User: How does an antibody grip a surface where exposed aromatic rings and methionines sit right beside charged side chains? The target is a putative endonuclease related to Holliday junction resolvase, from Gammaproteobacteria.

Target: MDGFQFEAFLVEIFQTIGYEVKETKNTADQGADLFVSRFGKNMVIQAKNYSGSVGNAAVQQAISAKAFYGCDEAMVVTNSYYTKSAKELAGTSGVWLIDREGLQSYLDDYNQKLIEVF

Starting Fv: VH: QVQLVQSGAEVKKPGASVKVSCKAFGYTLTRYYIHWVRQAPGQGLEWVGWINSVNGQTNYAQKFQGRVTMTRDTSISTAYMELSRLRSDDTAVYYCARSEFYLGPFDIWGQGTMVTVSS VL: DIQMTQSPSSVSASVGDRVTIACRASESISNDLNWYQQRPGKAPQLLIYAASSLHSGVPSRFSGSGSGTDFTLTINSLQPEDFATYYCQQSYNDPITFGGGTKLEIK

Predicted complex (target, then binder):
Amino acid sequence: MDGFQFEAFLVEIFQTIGYEVKETKNTADQGADLFVSRFGKNMVIQAKNYSGSVGNAAVQQAISAKAFYGCDEAMVVTNSYYTKSAKELAGTSGVWLIDREGLQSYLDDYNQKLIEVF
Amino acid sequence: QVQLVQSGAEVKKPGASVKVSCKAFGYTLTRYYIHWVRQAPGQGLEWVGWINSVNGQTNYAQKFQGRVTMTRDTSISTAYMELSRLRSDDTAVYYCARSEFYLGPFDIWGQGTMVTVSS
Amino acid sequence: DIQMTQSPSSVSASVGDRVTIACRASESISNDLNWYQQRPGKAPQLLIYAASSLHSGVPSRFSGSGSGTDFTLTINSLQPEDFATYYCQQSYNDPITFGGGTKLEIK
Repeated sequence: MDGFQFEAFLVEIFQTIGYEVKETKNTADQGADLFVSRFGKNMVIQAKNYSGSVGNAAVQQAISAKAFYGCDEAMVVTNSYYTKSAKELAGTSGVWLIDREGLQSYLDDYNQKLIEVF
Repeated sequence: QVQLVQSGAEVKKPGASVKVSCKAFGYTLTRYYIHWVRQAPGQGLEWVGWINSVNGQTNYAQKFQGRVTMTRDTSISTAYMELSRLRSDDTAVYYCARSEFYLGPFDIWGQGTMVTVSS
Repeated sequence: DIQMTQSPSSVSASVGDRVTIACRASESISNDLNWYQQRPGKAPQLLIYAASSLHSGVPSRFSGSGSGTDFTLTINSLQPEDFATYYCQQSYNDPITFGGGTKLEIK
């Protein structure tokens, strides 16, 4: 699954579980891959489809995107895992880090919603 | 469908501690704030604090600082609130509630846990 | 801390009446004001978020308005199941604070 396919997959998941979703379509978008909103709050999301661990750079991109777009929160999502330094930076900056197990939890919610929704 | 189920009622003596659990069903407790709110008999709602389900960061109301500890176990989708050095004025129903965003509304609430502190 | 003041503390009304509950914040909270309904013996339930947005499954007879410091919950055509206590809550800053509640009695 390439990065574009991974982003489209995330869009489908977030829409199905009840978020409003806006994809970024501009390569100059200040490090945001998609935006989600619910309950009058919004969040910028960085999608990282890596074979290796996700480091500080992804967290720094999320922090910068949150500030630039004026979002309430920021998240990094990966099908992999984070380095120790990425976890430390995210902890002090309040960035959500969703790793493979967290992504599976979103997929479980998505599948549950598909059973319920027509 | 999505619900928070809390542990049963507790009766405690002054000076003891109580630990209330809040288990999530229908989703995992991976990316939410779990808030704890208490309500003394016949009284209003009082915020105790929150825990971030992902990193375990907490924020407590100053009134409870030093007496409350919030934890979570992601493997069983369960959050906990422990209140120590109990006093009679800690008698209340303790609710857990979920918000999906920092400073978001509480869209799902547990059924409440009555904690009675009496000699 | 942001103090939330609700009025009235209680109100008696008949089925079909229009009821208005006020909530005032001690400083501007923009539209970060939520309303909860608590039926006797039950946990609170989210009714309105962001001052005026109806939560899923909430009947359209409920509405919220206001911004800044002054907010209102309105129930049009009161029904028997609306007997409850209503709380406002600011979610603008930590610590999160609630209004004192308004008990609605159906006469």

Reply: It has to cover the greasy patches while giving nearby charges a partner or access to water. All structures and binding outcomes here are computed predictions, not measurements.

With each chain numbered sequentially, heavy-chain Arg31 in CDR-H1 lies against target Met43, Met75, Trp96 and Ile98 and hydrogen-bonds to Tyr19 and Tyr106. In CDR-H3, Glu100 pairs with target Arg38, while Phe101 nestles among target Tyr19, Arg38, Lys41, Asn42 and Glu73. This design is the initial reference.

User: What happens with heavy-chain Arg31 to Met and Asn52 to Tyr, plus light-chain Ser91 to Asp?

Reply: Predicted affinity is far lower. Met31 touches target Phe14 and Tyr106 but loses arginine's hydrogen bonds and its hold on the methionine patch. Tyr52 stays on target Trp96, and Asp91 gains a salt bridge to target Lys41, apparently too little compensation.

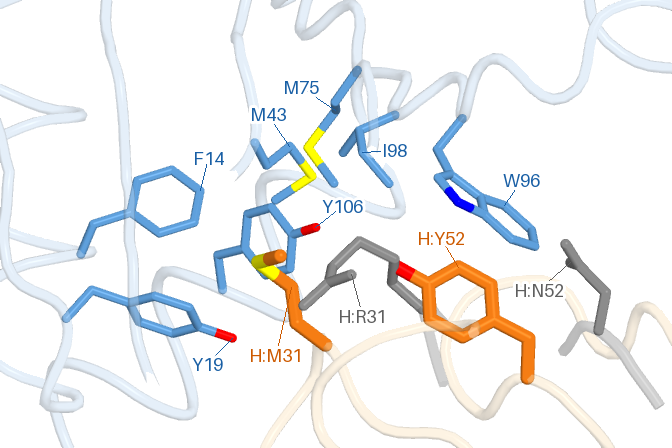
Heavy-chain Arg31 to Met and Asn52 to Tyr near target Trp96 and Tyr106, with old side chains gray, new ones orange and target residues blue. Each close-up shows one of several predicted models, with close polar atoms joined by dashes; the text follows the consensus of the predictions, so the two can differ.

User: And heavy-chain Tyr27 to Arg, Thr30 to Tyr and Asn52 to Met?

Reply: Predicted affinity is about the same, so the reference stays. Arg27 trades contact with target Asp109 for a salt bridge to Asp108, Tyr30 spreads along that helix, and Met52 still meets target Trp96. Losses elsewhere, including Arg31's hydrogen bond to target Tyr19, may offset the gains.

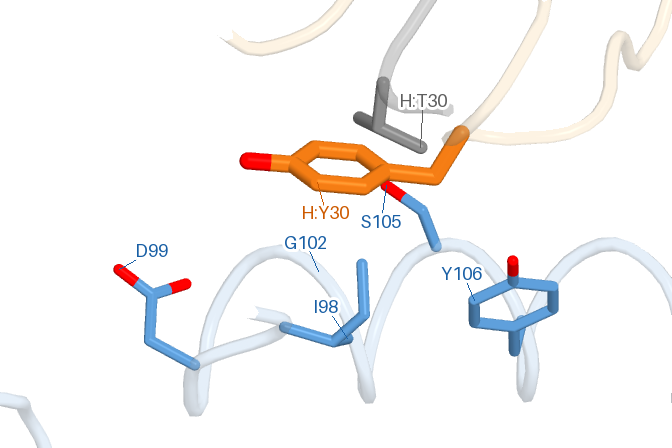
Heavy-chain Thr30 to Tyr near target Gly102, Ser105 and Tyr106.

User: What about heavy-chain Tyr33 to His and Val54 to Ile, with light-chain Tyr49 to His?

Reply: This candidate has much lower predicted affinity. Both histidines keep their aromatic partners, but Ile54 in CDR-H2 leaves target Trp96 for Ile98 and Tyr106. Heavy-chain Arg31 shifts from target Met75, Trp96 and Ile98 to Asp109, and uncovering that patch may be the cost.

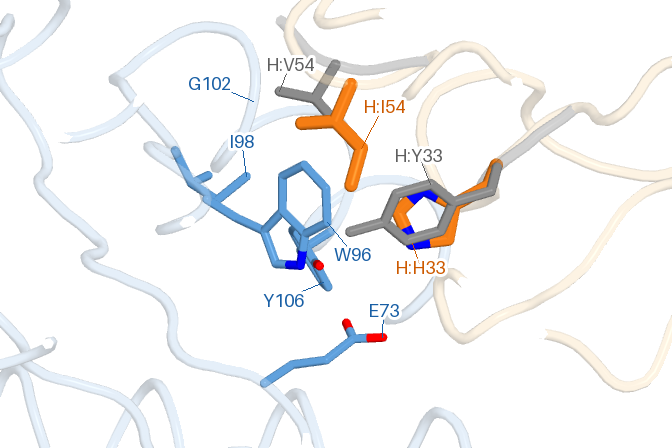
Heavy-chain Val54 to Ile and Tyr33 to His near target Trp96 and Ile98, with the old binder laid onto the new pose.

User: Heavy-chain Gly26 to Asn and Tyr27 to Lys?

Reply: Predicted affinity is essentially unchanged, and neither mutation is kept. Contact with target Asp109 goes and neither new residue finds a lasting partner, suggesting that this edge of CDR-H1 contributes little.

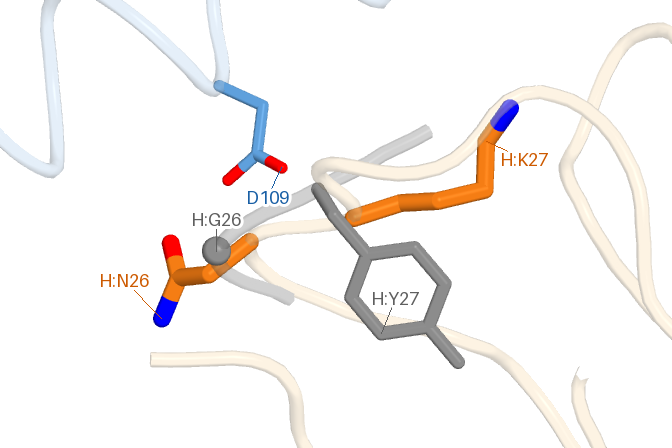
Heavy-chain Tyr27 to Lys and Gly26 to Asn near target Asp109.

User: What does heavy-chain Phe101 to Arg do alone?

Reply: It sends predicted affinity far lower. The ring's snug fit gives way to a complex that cannot be placed reliably. A positive charge is plausibly unwelcome between target Arg38 and Lys41.

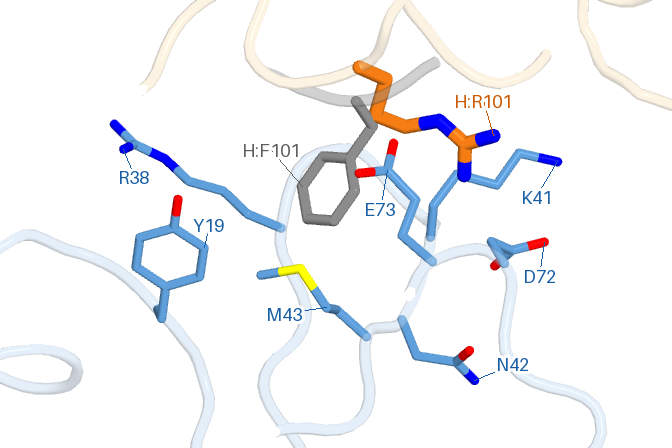
Heavy-chain Phe101 to Arg near target Tyr19, Arg38, Lys41 and Glu73.

User: And heavy-chain Phe101 to Tyr with light-chain Tyr49 to Pro?

Reply: Predicted affinity is lower. Tyr101 hydrogen-bonds to the backbone of target Arg38 and Lys41 but stops packing against Tyr19, Arg38 and Asn42. Pro49 still touches target Phe39. Either the added hydroxyl or the framework proline could be responsible.

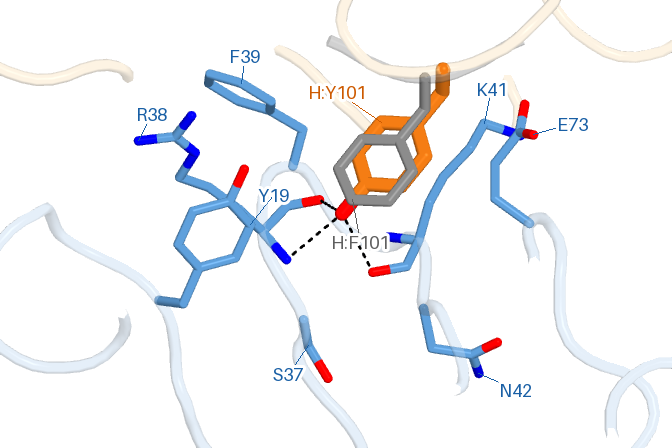
Heavy-chain Phe101 to Tyr near target Arg38, Lys41 and Glu73.

User: How about heavy-chain Gly26 to Tyr, Tyr32 to Leu and Phe101 to Arg?

Reply: Much lower predicted affinity results, with no trustworthy pose. Gly26 and Tyr32 only graze the target in the reference, so Arg101, already damaging alone, is the likely cause.

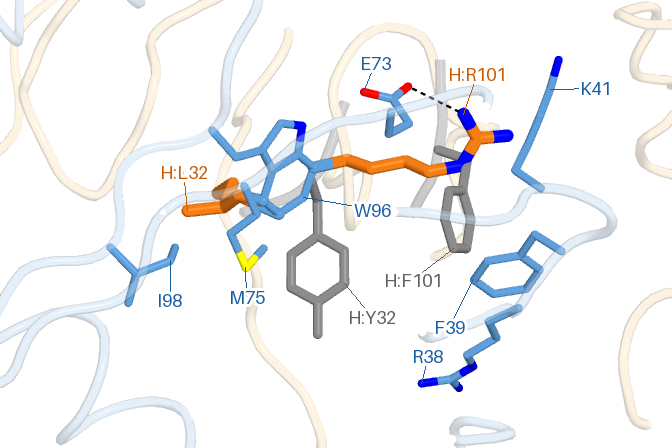
Heavy-chain Phe101 to Arg and Tyr32 to Leu near target Arg38, Lys41 and Trp96.

User: Heavy-chain Glu100 to Asp and Asp107 to Tyr, with light-chain Asp32 to Arg?

Reply: Predicted affinity is far lower, and the new contacts are uncertain. The shorter Asp100 may not reach target Tyr19 and Arg38, Tyr107 adds bulk beside target Phe39, and Arg32 puts a like charge where target Lys41 had a salt bridge.

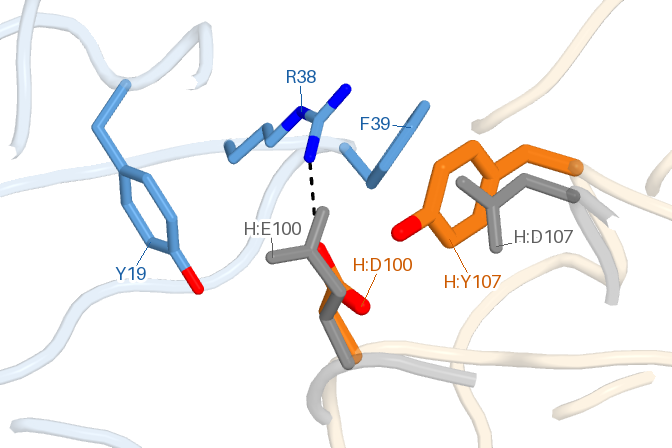
Heavy-chain Glu100 to Asp and Asp107 to Tyr near target Tyr19, Arg38 and Phe39.

User: What of heavy-chain Arg31 to Trp, Asn55 to Gly and Gly104 to Glu?

Reply: Here predicted affinity is much lower, without a dependable structure. Asn55 and Gly104 scarcely meet the target in the reference. A rigid indole probably cannot reproduce Arg31's hydrogen bonds, though adding or removing glycine could also disturb the loops.

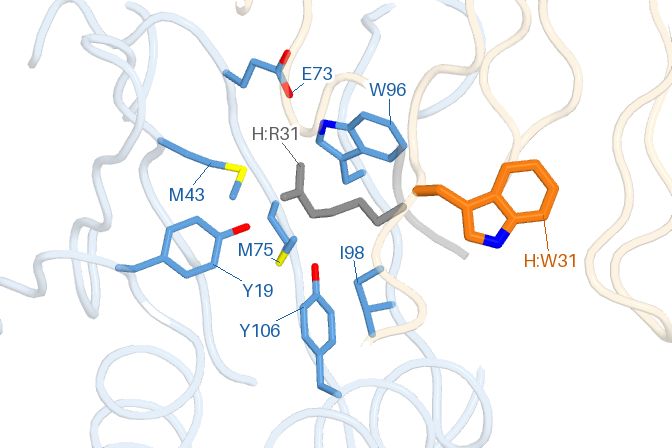
Heavy-chain Arg31 to Trp near target Tyr19, Met75 and Tyr106, with the variant laid onto the reference pose.

User: And heavy-chain Glu100 to Trp, Tyr102 to His and Leu103 to Tyr?

Reply: Predicted affinity is higher, making this the new reference. Trp100 gives up a salt bridge and hydrogen bond but covers target Ile17, Gly18, Tyr19, Arg38 and Phe39. His102 keeps the backbone hydrogen bond to target Glu73 and adds one through its side chain, while Tyr103 loses the backbone bond to target Lys41. No single mutation can be credited.

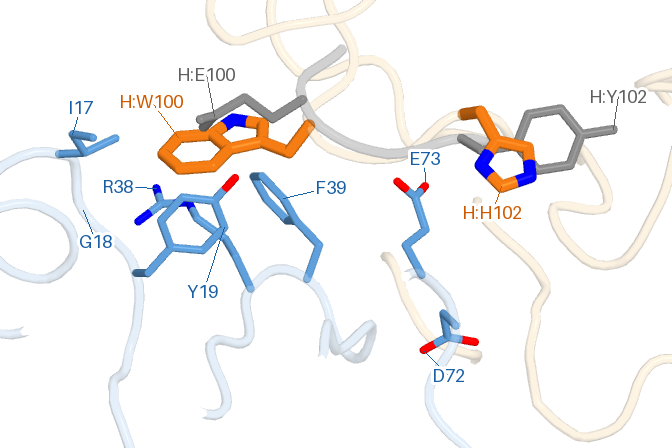
Heavy-chain Glu100 to Trp and Tyr102 to His near target Tyr19, Arg38 and Glu73.

User: From there, heavy-chain Tyr103 to Gly?

Reply: That yields higher predicted affinity, and Gly103 joins the reference. Tyrosine has no stable partner and glycine only brushes target Lys41, so local contacts do not explain it. Losing bulk may let the antibody settle differently, as heavy-chain Thr28 now engages target Ser105 and Asp109.

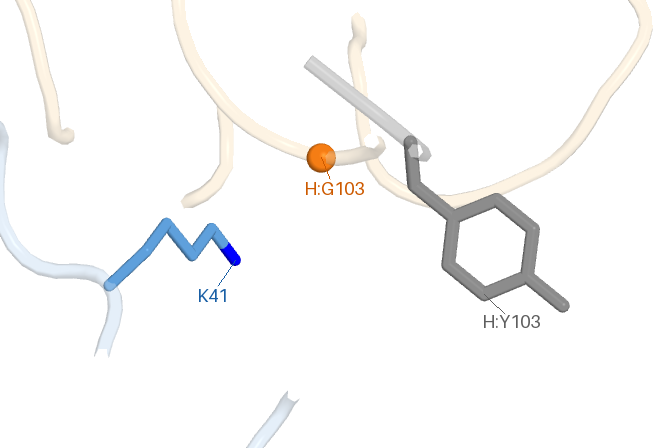
Heavy-chain Tyr103 to Gly near target Lys41.

User: What about heavy-chain Tyr32 to Ala and Trp100 to Glu?

Reply: Predicted affinity comes out higher, and both mutations carry forward. Glu100 exchanges broad packing for its original bonds to target Tyr19 and Arg38. Ala32, like tyrosine, hardly reaches target Trp96, but may make room for neighbouring Arg31, which regains its hydrogen bond to target Tyr19.

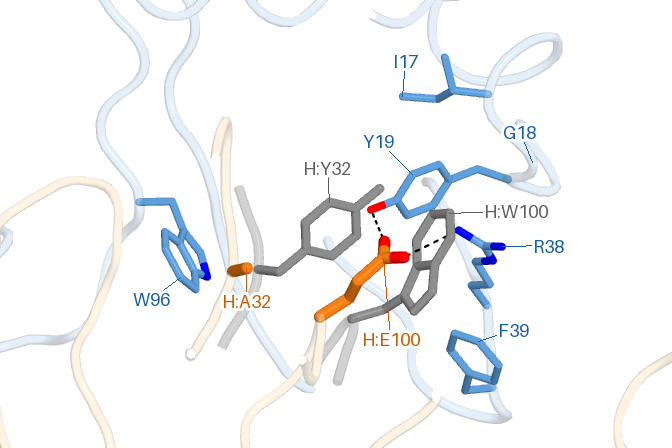
Heavy-chain Trp100 to Glu and Tyr32 to Ala near target Tyr19, Arg38 and Trp96.

User: Heavy-chain Arg31 to Ile and Ala32 to Leu, plus light-chain His55 to Met?

Reply: Against the updated reference, predicted affinity is far lower. Ile31 touches target Met75 and Tyr106 but lacks arginine's hydrogen bonds and its salt bridge to target Glu73. Leu32 finds no steady contact and Met55 stays on target Phe39, so the lost polar bonds are the likeliest explanation.

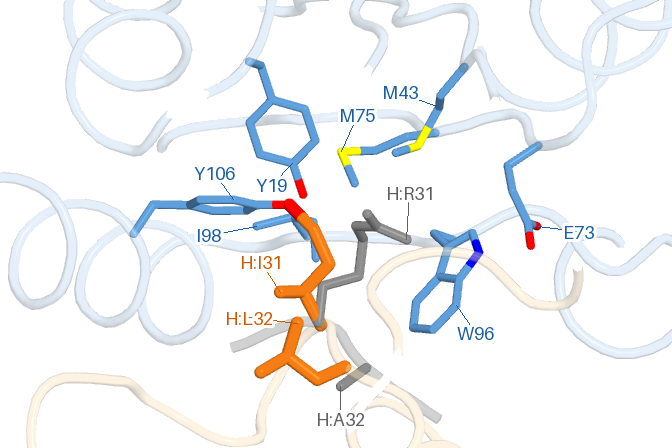
Heavy-chain Arg31 to Ile and Ala32 to Leu near target Glu73, Met75 and Tyr106.

User: And heavy-chain Glu100 to His, Phe101 to Gln and Asp107 to Tyr?

Reply: The candidate's predicted affinity is much lower, and its pose is unresolved. It removes both the acid facing target Arg38 and the adjacent ring, and alters a contact with target Phe39. Any of these could contribute.

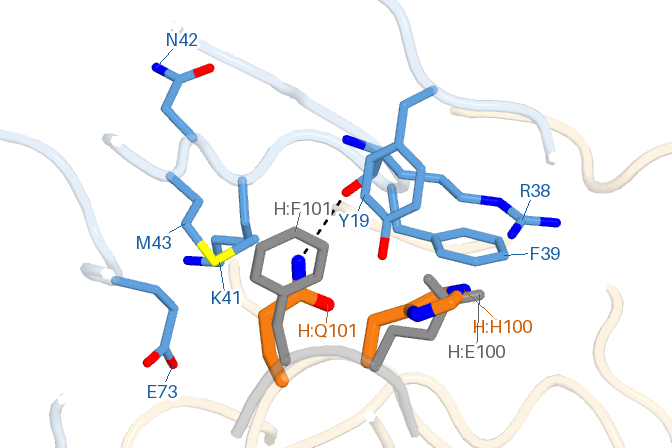
Heavy-chain Phe101 to Gln and Glu100 to His near target Tyr19, Arg38 and Lys41.

User: Which candidate ranks highest overall, and what does this target want?

Reply: The one carrying heavy-chain Tyr32 to Ala, Tyr102 to His and Leu103 to Gly, with a confidently modelled interface and far higher predicted affinity than the start.

Sequence: VH: QVQLVQSGAEVKKPGASVKVSCKAFGYTLTRAYIHWVRQAPGQGLEWVGWINSVNGQTNYAQKFQGRVTMTRDTSISTAYMELSRLRSDDTAVYYCARSEFHGGPFDIWGQGTMVTVSS VL: DIQMTQSPSSVSASVGDRVTIACRASESISNDLNWYQQRPGKAPQLLIYAASSLHSGVPSRFSGSGSGTDFTLTINSLQPEDFATYYCQQSYNDPITFGGGTKLEIK

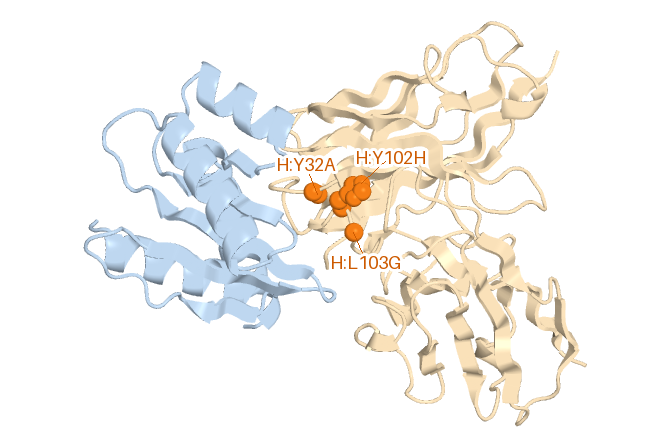
The whole complex, with the target pale blue, the binder pale orange and side chains that differ from the start as orange spheres.

The predictions favor heavy-chain Phe101, an uncharged ring among charged side chains, and Arg31, whose long stem covers target methionines and Trp96 while its tip makes polar bonds. They also favor acids at heavy-chain 100 and light-chain 32, facing target Arg38 and Lys41, although tryptophan is tolerated at 100. Glycine is preferred over tyrosine at heavy-chain 103. Only positions 101 and 103 are varied alone, so the other preferences, including heavy-chain Ala32 and His102, are less certain.

They argue against positive charge near target Arg38 and Lys41, and against hydrophobic replacements for heavy-chain Arg31. Extra contacts at the edge of CDR-H1 bring no clear predicted gain.